# Fitting a nanobody to a bacterial SnoaL-like domain

The surface this nanobody covers, on a bacterial SnoaL-like domain-containing protein, spans a helix and a neighboring strand. It mixes acidic and basic side chains with nonpolar ones.

Target sequence: MALTEQKFKTWLSAYGRAWEARDGTAFAKLFADNALYYWTPFAEPKKGPAEIAAAFLAASNGQREIDFGARVLYVQAQLGAAHWSCAFTRARTGRRVHLDGVLVVQFDDGGKALSLREWWHTDER

Starting nanobody: QVQLQESGGGLVQPGGSLRLSCAASGTSVNSYGMGWYRQAPGKERELVASIYSDGITKYAESVEGRFTISRDNVKNTLYLQMNSLKPEDTAMYYCRDKAYDSWGQGTQVTVSS

All structures and outcomes here are computed predictions about the interface, not measurements. Numbering runs sequentially along each chain, without an antibody scheme. Substitutions are always in the binder, and each design is compared with the baseline, the best design so far.

## CDR2 and CDR3 against helix and strand

Q: Isoleucine 56 rests against target Arg17, alanine 99 grazes target Ala70 and Arg71, and tyrosine 100 leans on that arginine. Is predicted binding worse or better with isoleucine 56 to lysine, alanine 99 to glutamate and tyrosine 100 to phenylalanine?

A: Neither; it is about unchanged, and the baseline stays. Lys56 and Phe100 keep the old contacts, while Glu99 meets target Arg71 and forms a salt bridge with target Lys9. The cost of stripping water from these charges may offset their attraction.

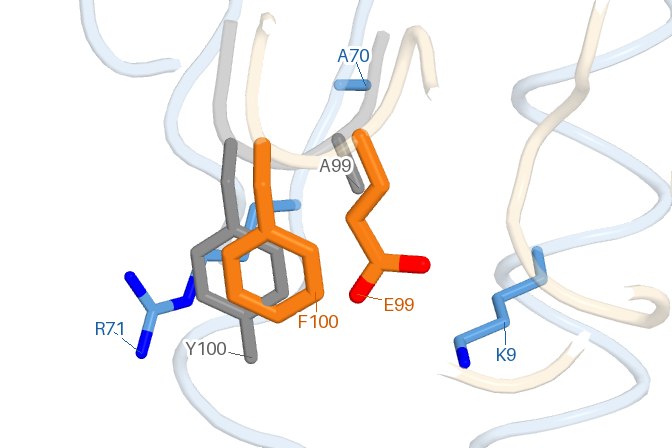
Alanine 99 to glutamate and tyrosine 100 to phenylalanine, old side chains gray and new orange, with target Lys9, Ala70 and Arg71 in blue. Only one of the repeated predictions is pictured each time, with dashes for its possible hydrogen bonds; the text goes by what most predictions agree on, which may be fewer bonds.

Q: Lysine 98 in CDR3 forms a salt bridge with target Asp67. Would lysine 98 to phenylalanine tighten or loosen the modelled grip?

A: Loosen it greatly, leaving no reliable pose. An uncharged ring cannot replace the ion pair, which probably explains the loss.

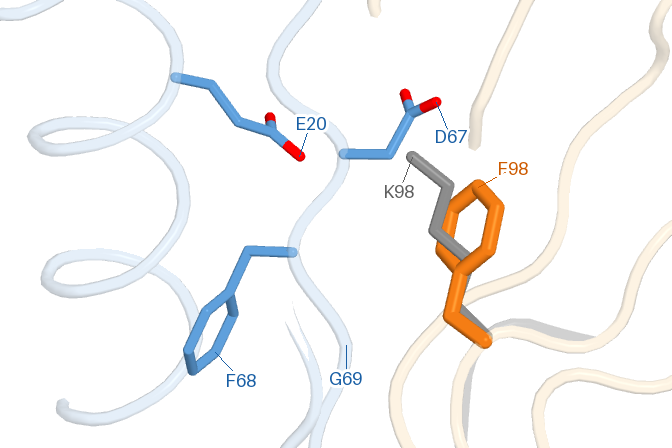
Lysine 98 to phenylalanine, near target Glu20 and Asp67.

Q: Tyrosine 52 lies against target Arg17 and hydrogen-bonds to target Glu20, arginine 96 pairs with target Asp67, and tyrosine 100 contacts target Arg71. Which label fits tyrosine 52 to serine, arginine 96 to tyrosine and tyrosine 100 to phenylalanine: beneficial, detrimental or neutral?

A: Strongly detrimental in the prediction, with no dependable placement. Losing the ring at 52 or the charge at 96 could be responsible.

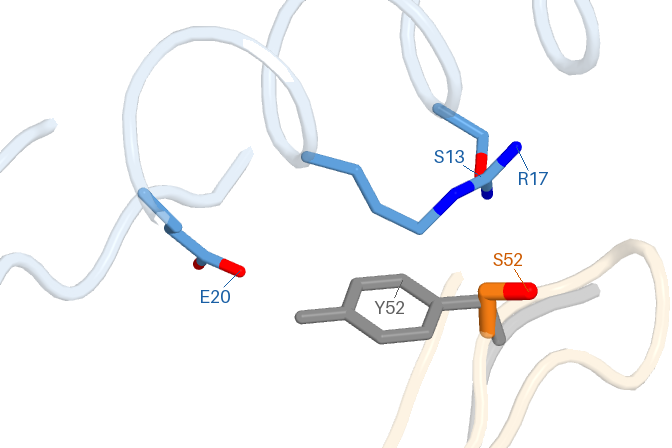
Tyrosine 52 to serine, overlaid on the earlier pose beside target Arg17 and Glu20.

## The patch between helix and strand

Q: Tyrosine 32 in CDR1 covers target Leu12, Ser13, Phe68, Gly69 and Ala70. Isoleucine 56 contacts target Arg17, and alanine 99 skims target Ala70 and Arg71. Is predicted binding worse or better with tyrosine 32 to glutamine, isoleucine 56 to proline and alanine 99 to tyrosine?

A: Better, and this becomes the baseline. The pose shifts: Tyr99 now covers target Lys9, Leu12, Ser13, Phe68 and Ala70, while Gln32 hydrogen-bonds to target Thr10 and Ser13. Pro56 and Tyr100 retain only glancing contacts. In the binder's framework, Glu44 reaches target His98 and Arg125, and Leu47 meets target Asp67. The partly nonpolar patch may be better served by a ring from CDR3, though the three substitutions are not separated here.

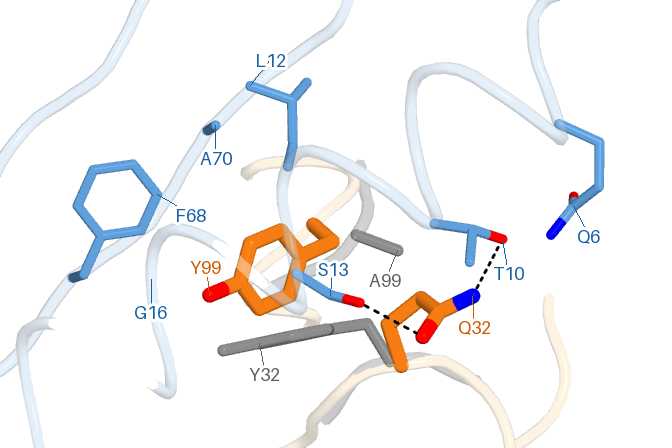
Tyrosine 32 to glutamine and alanine 99 to tyrosine near target Thr10, Leu12 and Phe68, with the old binder overlaid on the new pose.

Q: Tyrosine 52 contacts target Arg17 and Glu20, arginine 96 pairs with target Asp67, and tyrosine 99 covers the patch. Would tyrosine 52 to glutamine, arginine 96 to tyrosine and tyrosine 99 to glutamate tighten or loosen the predicted grip?

A: Loosen it sharply, and no trustworthy pose emerges. A carboxylate probably suits target Leu12 and Phe68 poorly, but the other substitutions may contribute.

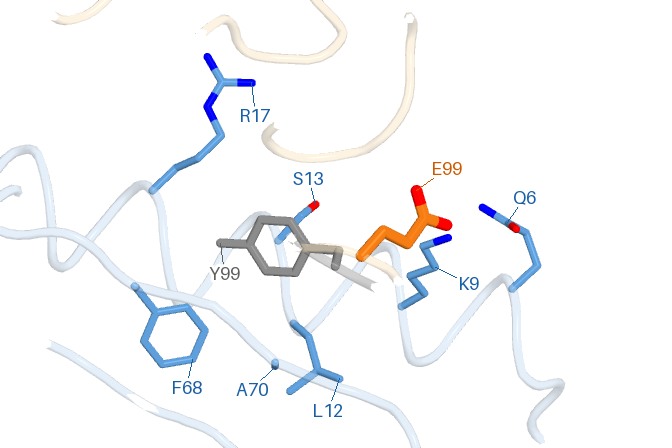
Tyrosine 99 to glutamate, overlaid on the earlier pose beside target Lys9, Leu12 and Phe68.

## The loops around the patch

Q: Serine 31 has no steady target contact. Is serine 31 to threonine predicted to be beneficial, detrimental or neutral?

A: Neutral, so it is not kept. Thr31 only brushes target Lys9. Binder Arg96 loses its salt bridge to target Asp67 without evident cost.

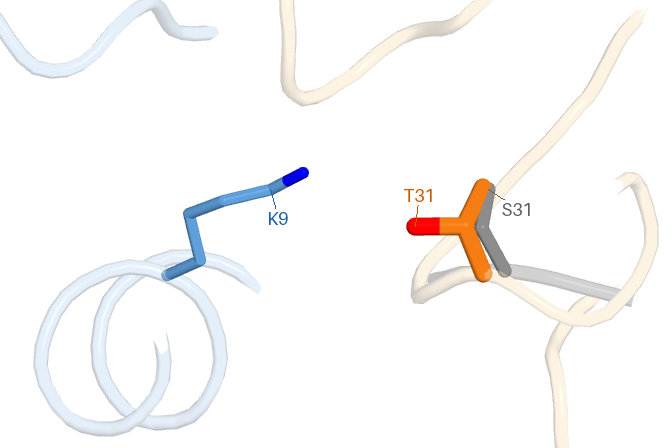
Serine 31 to threonine, near target Lys9.

Q: Tyrosine 52 contacts target Arg17 and Glu20, while tyrosine 100 and aspartate 101 skim the area around target Ala70 and Arg71. Is computed binding worse or better with tyrosine 52 to phenylalanine, tyrosine 100 to leucine and aspartate 101 to glutamate?

A: Neither, and the baseline stands. Phe52 stays against target Arg17 but loses the hydrogen bond. Leu100 meets target Lys9, and Glu101 and Lys98 hydrogen-bond to the target backbone at Ala70 and Phe68, respectively. The hydroxyl at 52 may be dispensable, or the gains may mask its loss.

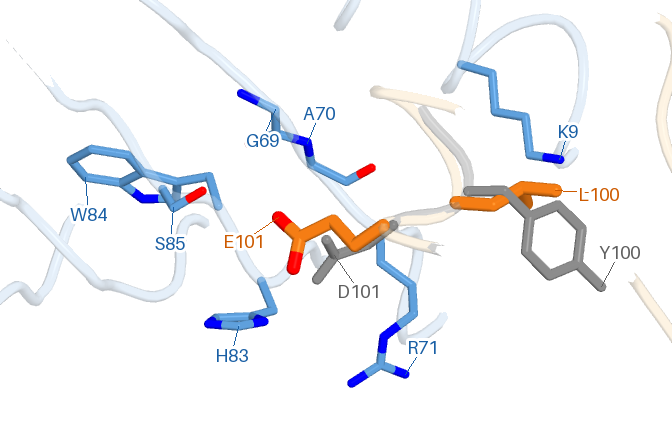
Aspartate 101 to glutamate and tyrosine 100 to leucine, near target Lys9, Ala70 and Arg71.

Q: Glutamine 32 rests on target Lys9 and hydrogen-bonds to target Thr10 and Ser13. Would glutamine 32 to tyrosine tighten or loosen the modelled grip?

A: Loosen it. The pose shifts, Tyr32 sits on target Leu12 and Ser13 without those hydrogen bonds, and Lys98 loses its backbone bond to target Ala70. Despite some new contacts elsewhere, Tyr32 and Tyr99 may be competing for one patch.

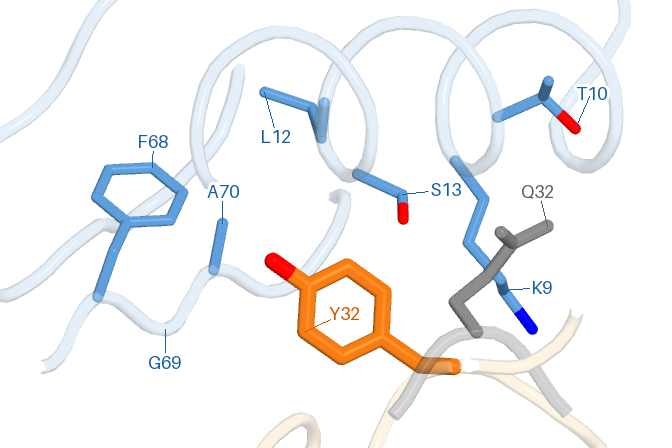
Glutamine 32 to tyrosine, near target Thr10, Leu12 and Ser13.

Q: Aspartate 101 grazes target Ala70, Arg71 and His83. Choose a predicted label for aspartate 101 to serine: beneficial, detrimental or neutral.

A: Neutral, and it is set aside. Ser101 also scarcely reaches target Ala70 and Arg71, suggesting that the charge here matters little.

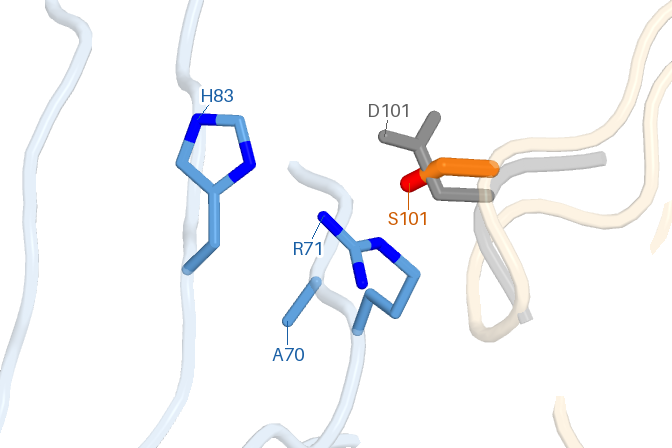
Aspartate 101 to serine, near target Ala70, Arg71 and His83.

Q: Aspartate 54 in CDR2 forms a salt bridge with target Arg17. Is predicted binding worse or better with aspartate 54 to glutamate?

A: Neither, so aspartate stays. Glu54 makes the same bridge, and the flexible arginine apparently accommodates either length.

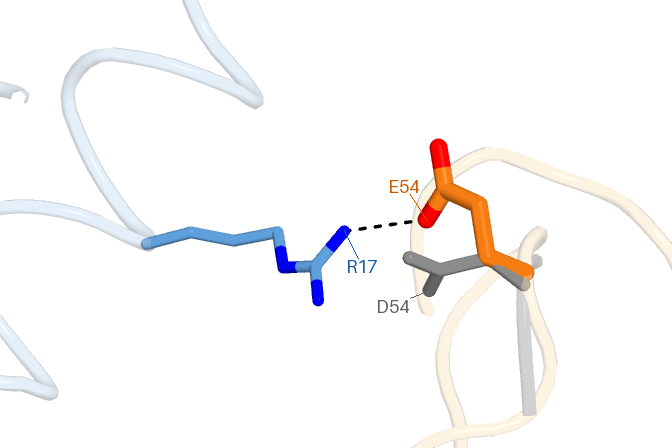
Aspartate 54 to glutamate, beside target Arg17.

Q: Aspartate 54 pairs with target Arg17, tyrosine 99 covers the patch, and tyrosine 100 skims its edge. Would aspartate 54 to lysine, tyrosine 99 to leucine and tyrosine 100 to phenylalanine tighten or loosen the expected grip?

A: Loosen it greatly, with no convincing pose. Repulsion between Lys54 and target Arg17 is plausible, as is poorer coverage by the smaller Leu99.

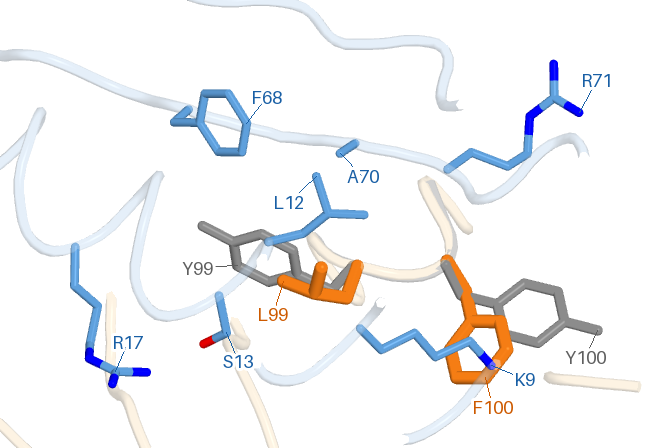
Tyrosine 99 to leucine and tyrosine 100 to phenylalanine, near target Leu12, Phe68 and Arg71.

Q: Positions 28, 31 and 33 in CDR1 lack steady target contacts. Are serine 28 to threonine, serine 31 to threonine and glycine 33 to valine together beneficial, detrimental or neutral?

A: Beneficial in the prediction, and all three enter the baseline. Only Val33 reaches the target, brushing its Ser13. Gln32 trades packing for a hydrogen bond with target Lys9, Tyr99 gains target Gly69, and Arg96 loses its salt bridge. These contacts do not clearly explain the gain; the branched side chains may steady the loop.

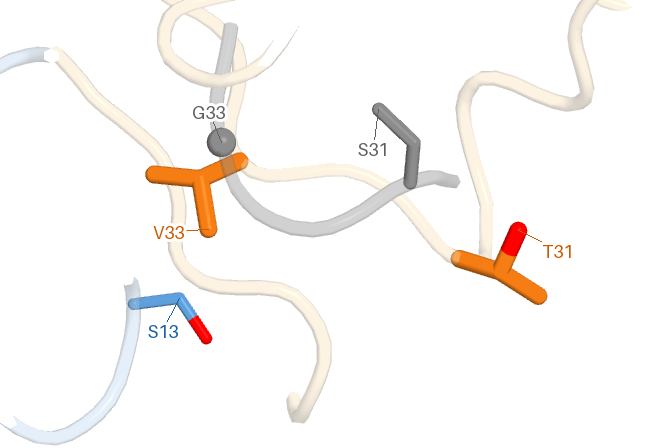
Glycine 33 to valine and serine 31 to threonine, with target Ser13.

## CDR3 and the target's charged side chains

Q: Lysine 98 now bridges target Glu20 and Asp67, and its backbone hydrogen-bonds to that of target Ala70. Is predicted binding worse or better with lysine 98 to glutamate?

A: Far worse, and the binder cannot be placed reliably. The two target acids probably repel a third.

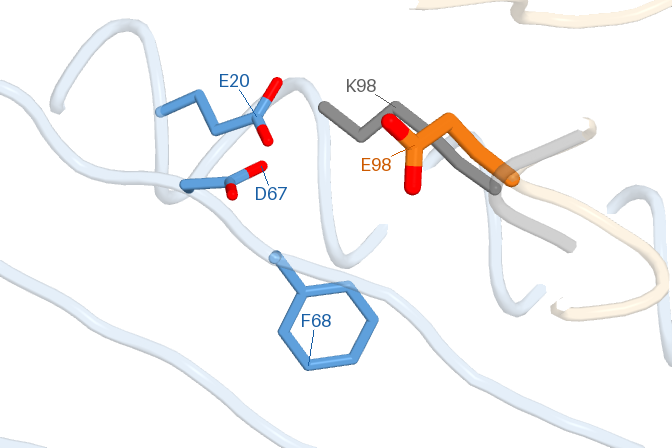
Lysine 98 to glutamate, overlaid on the earlier pose beside target Glu20 and Asp67.

Q: Starting from those same salt bridges, would lysine 98 to threonine tighten or loosen the modelled grip?

A: Loosen it greatly, again without a credible pose. Threonine is short and uncharged, so merely avoiding repulsion seems insufficient.

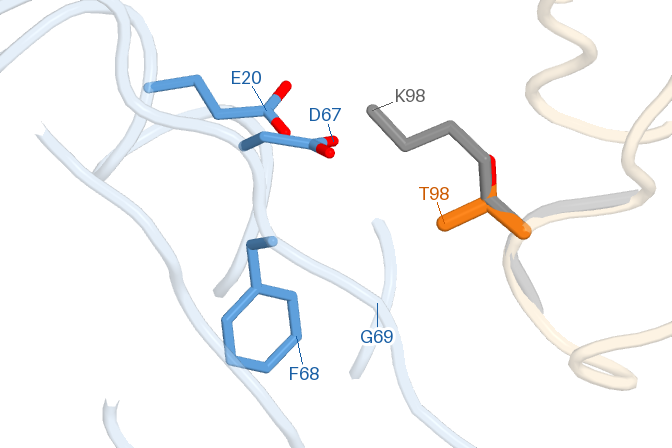
Lysine 98 to threonine, overlaid on the earlier pose beside target Glu20 and Asp67.

Q: Lysine 98 pairs with both acids, tyrosine 100 rests on target Lys9, and aspartate 101 on target Arg71. Choose a predicted label for lysine 98 to aspartate, tyrosine 100 to glutamine and aspartate 101 to glutamate: beneficial, detrimental or neutral.

A: Strongly detrimental, with the pose unresolved. Given the single substitutions at 98, losing lysine is probably explanation enough.

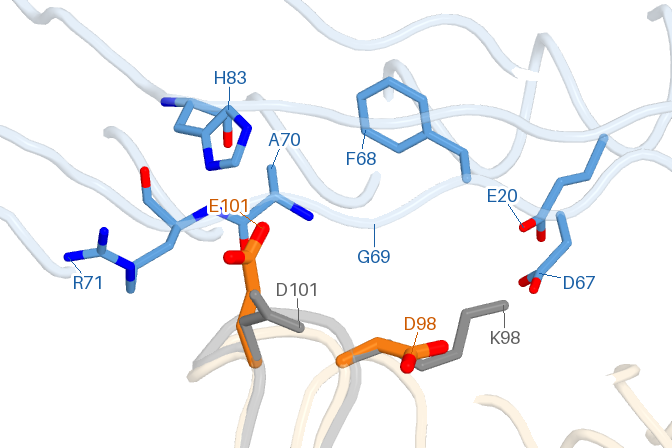
Lysine 98 to aspartate and aspartate 101 to glutamate, overlaid on the earlier pose near target Glu20, Asp67 and Arg71.

Q: Tyrosine 100 lies against target Lys9. Is predicted binding worse or better with tyrosine 100 to aspartate?

A: Better, and it is kept. Asp100 only grazes target Ala70 and Arg71, and Tyr99 loses target Gly69, so the contacts do not explain the gain. Longer-range attraction to target Lys9 and Arg71 may help.

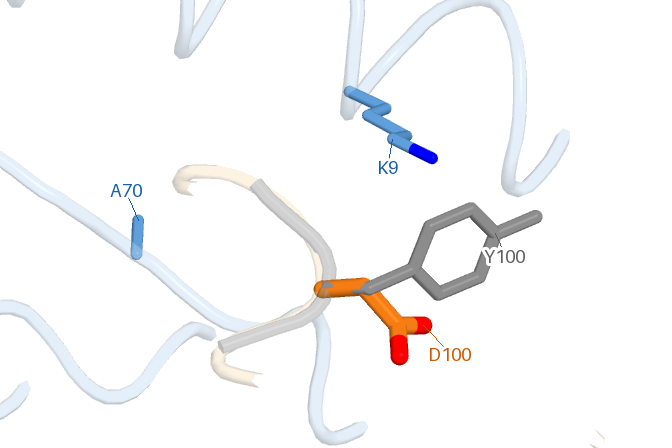
Tyrosine 100 to aspartate, near target Lys9 and Ala70.

## The whole interface

The best design carries Thr28, Thr31, Gln32, Val33, Pro56, Tyr99 and Asp100. It is predicted to bind far better than the start, with a confidently modelled interface.

Final sequence: QVQLQESGGGLVQPGGSLRLSCAASGTTVNTQVMGWYRQAPGKERELVASIYSDGPTKYAESVEGRFTISRDNVKNTLYLQMNSLKPEDTAMYYCRDKYDDSWGQGTQVTVSS

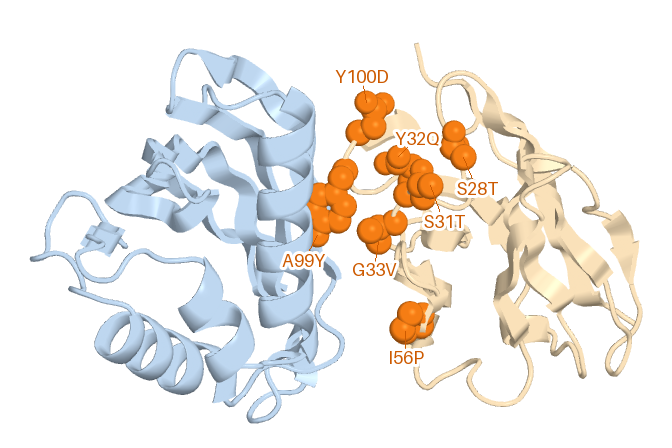
The final complex, target pale blue and binder pale orange, with side chains that differ from the start as orange spheres.

The predictions favor lysine at binder position 98, reaching target Glu20 and Asp67. They also favor tyrosine at 99 over target Leu12 and Phe68, partnered by a hydrogen-bonding glutamine at 32. Aspartate is preferred to tyrosine at 100, and the branched CDR1 residues help as a group.

Every well-placed design keeps an aromatic ring at 52 and an acid at 54 against target Arg17, although neither is removed in isolation. Binder Tyr37 and Lys58, never varied, engage target Asp67 and Glu20, respectively.

The predictions argue against replacing Lys98 or restoring Tyr32 alongside Tyr99. Less certainly, because they appear only in combinations, they disfavor tyrosine at 96, lysine at 54, and loss of the ring at 52 or 99.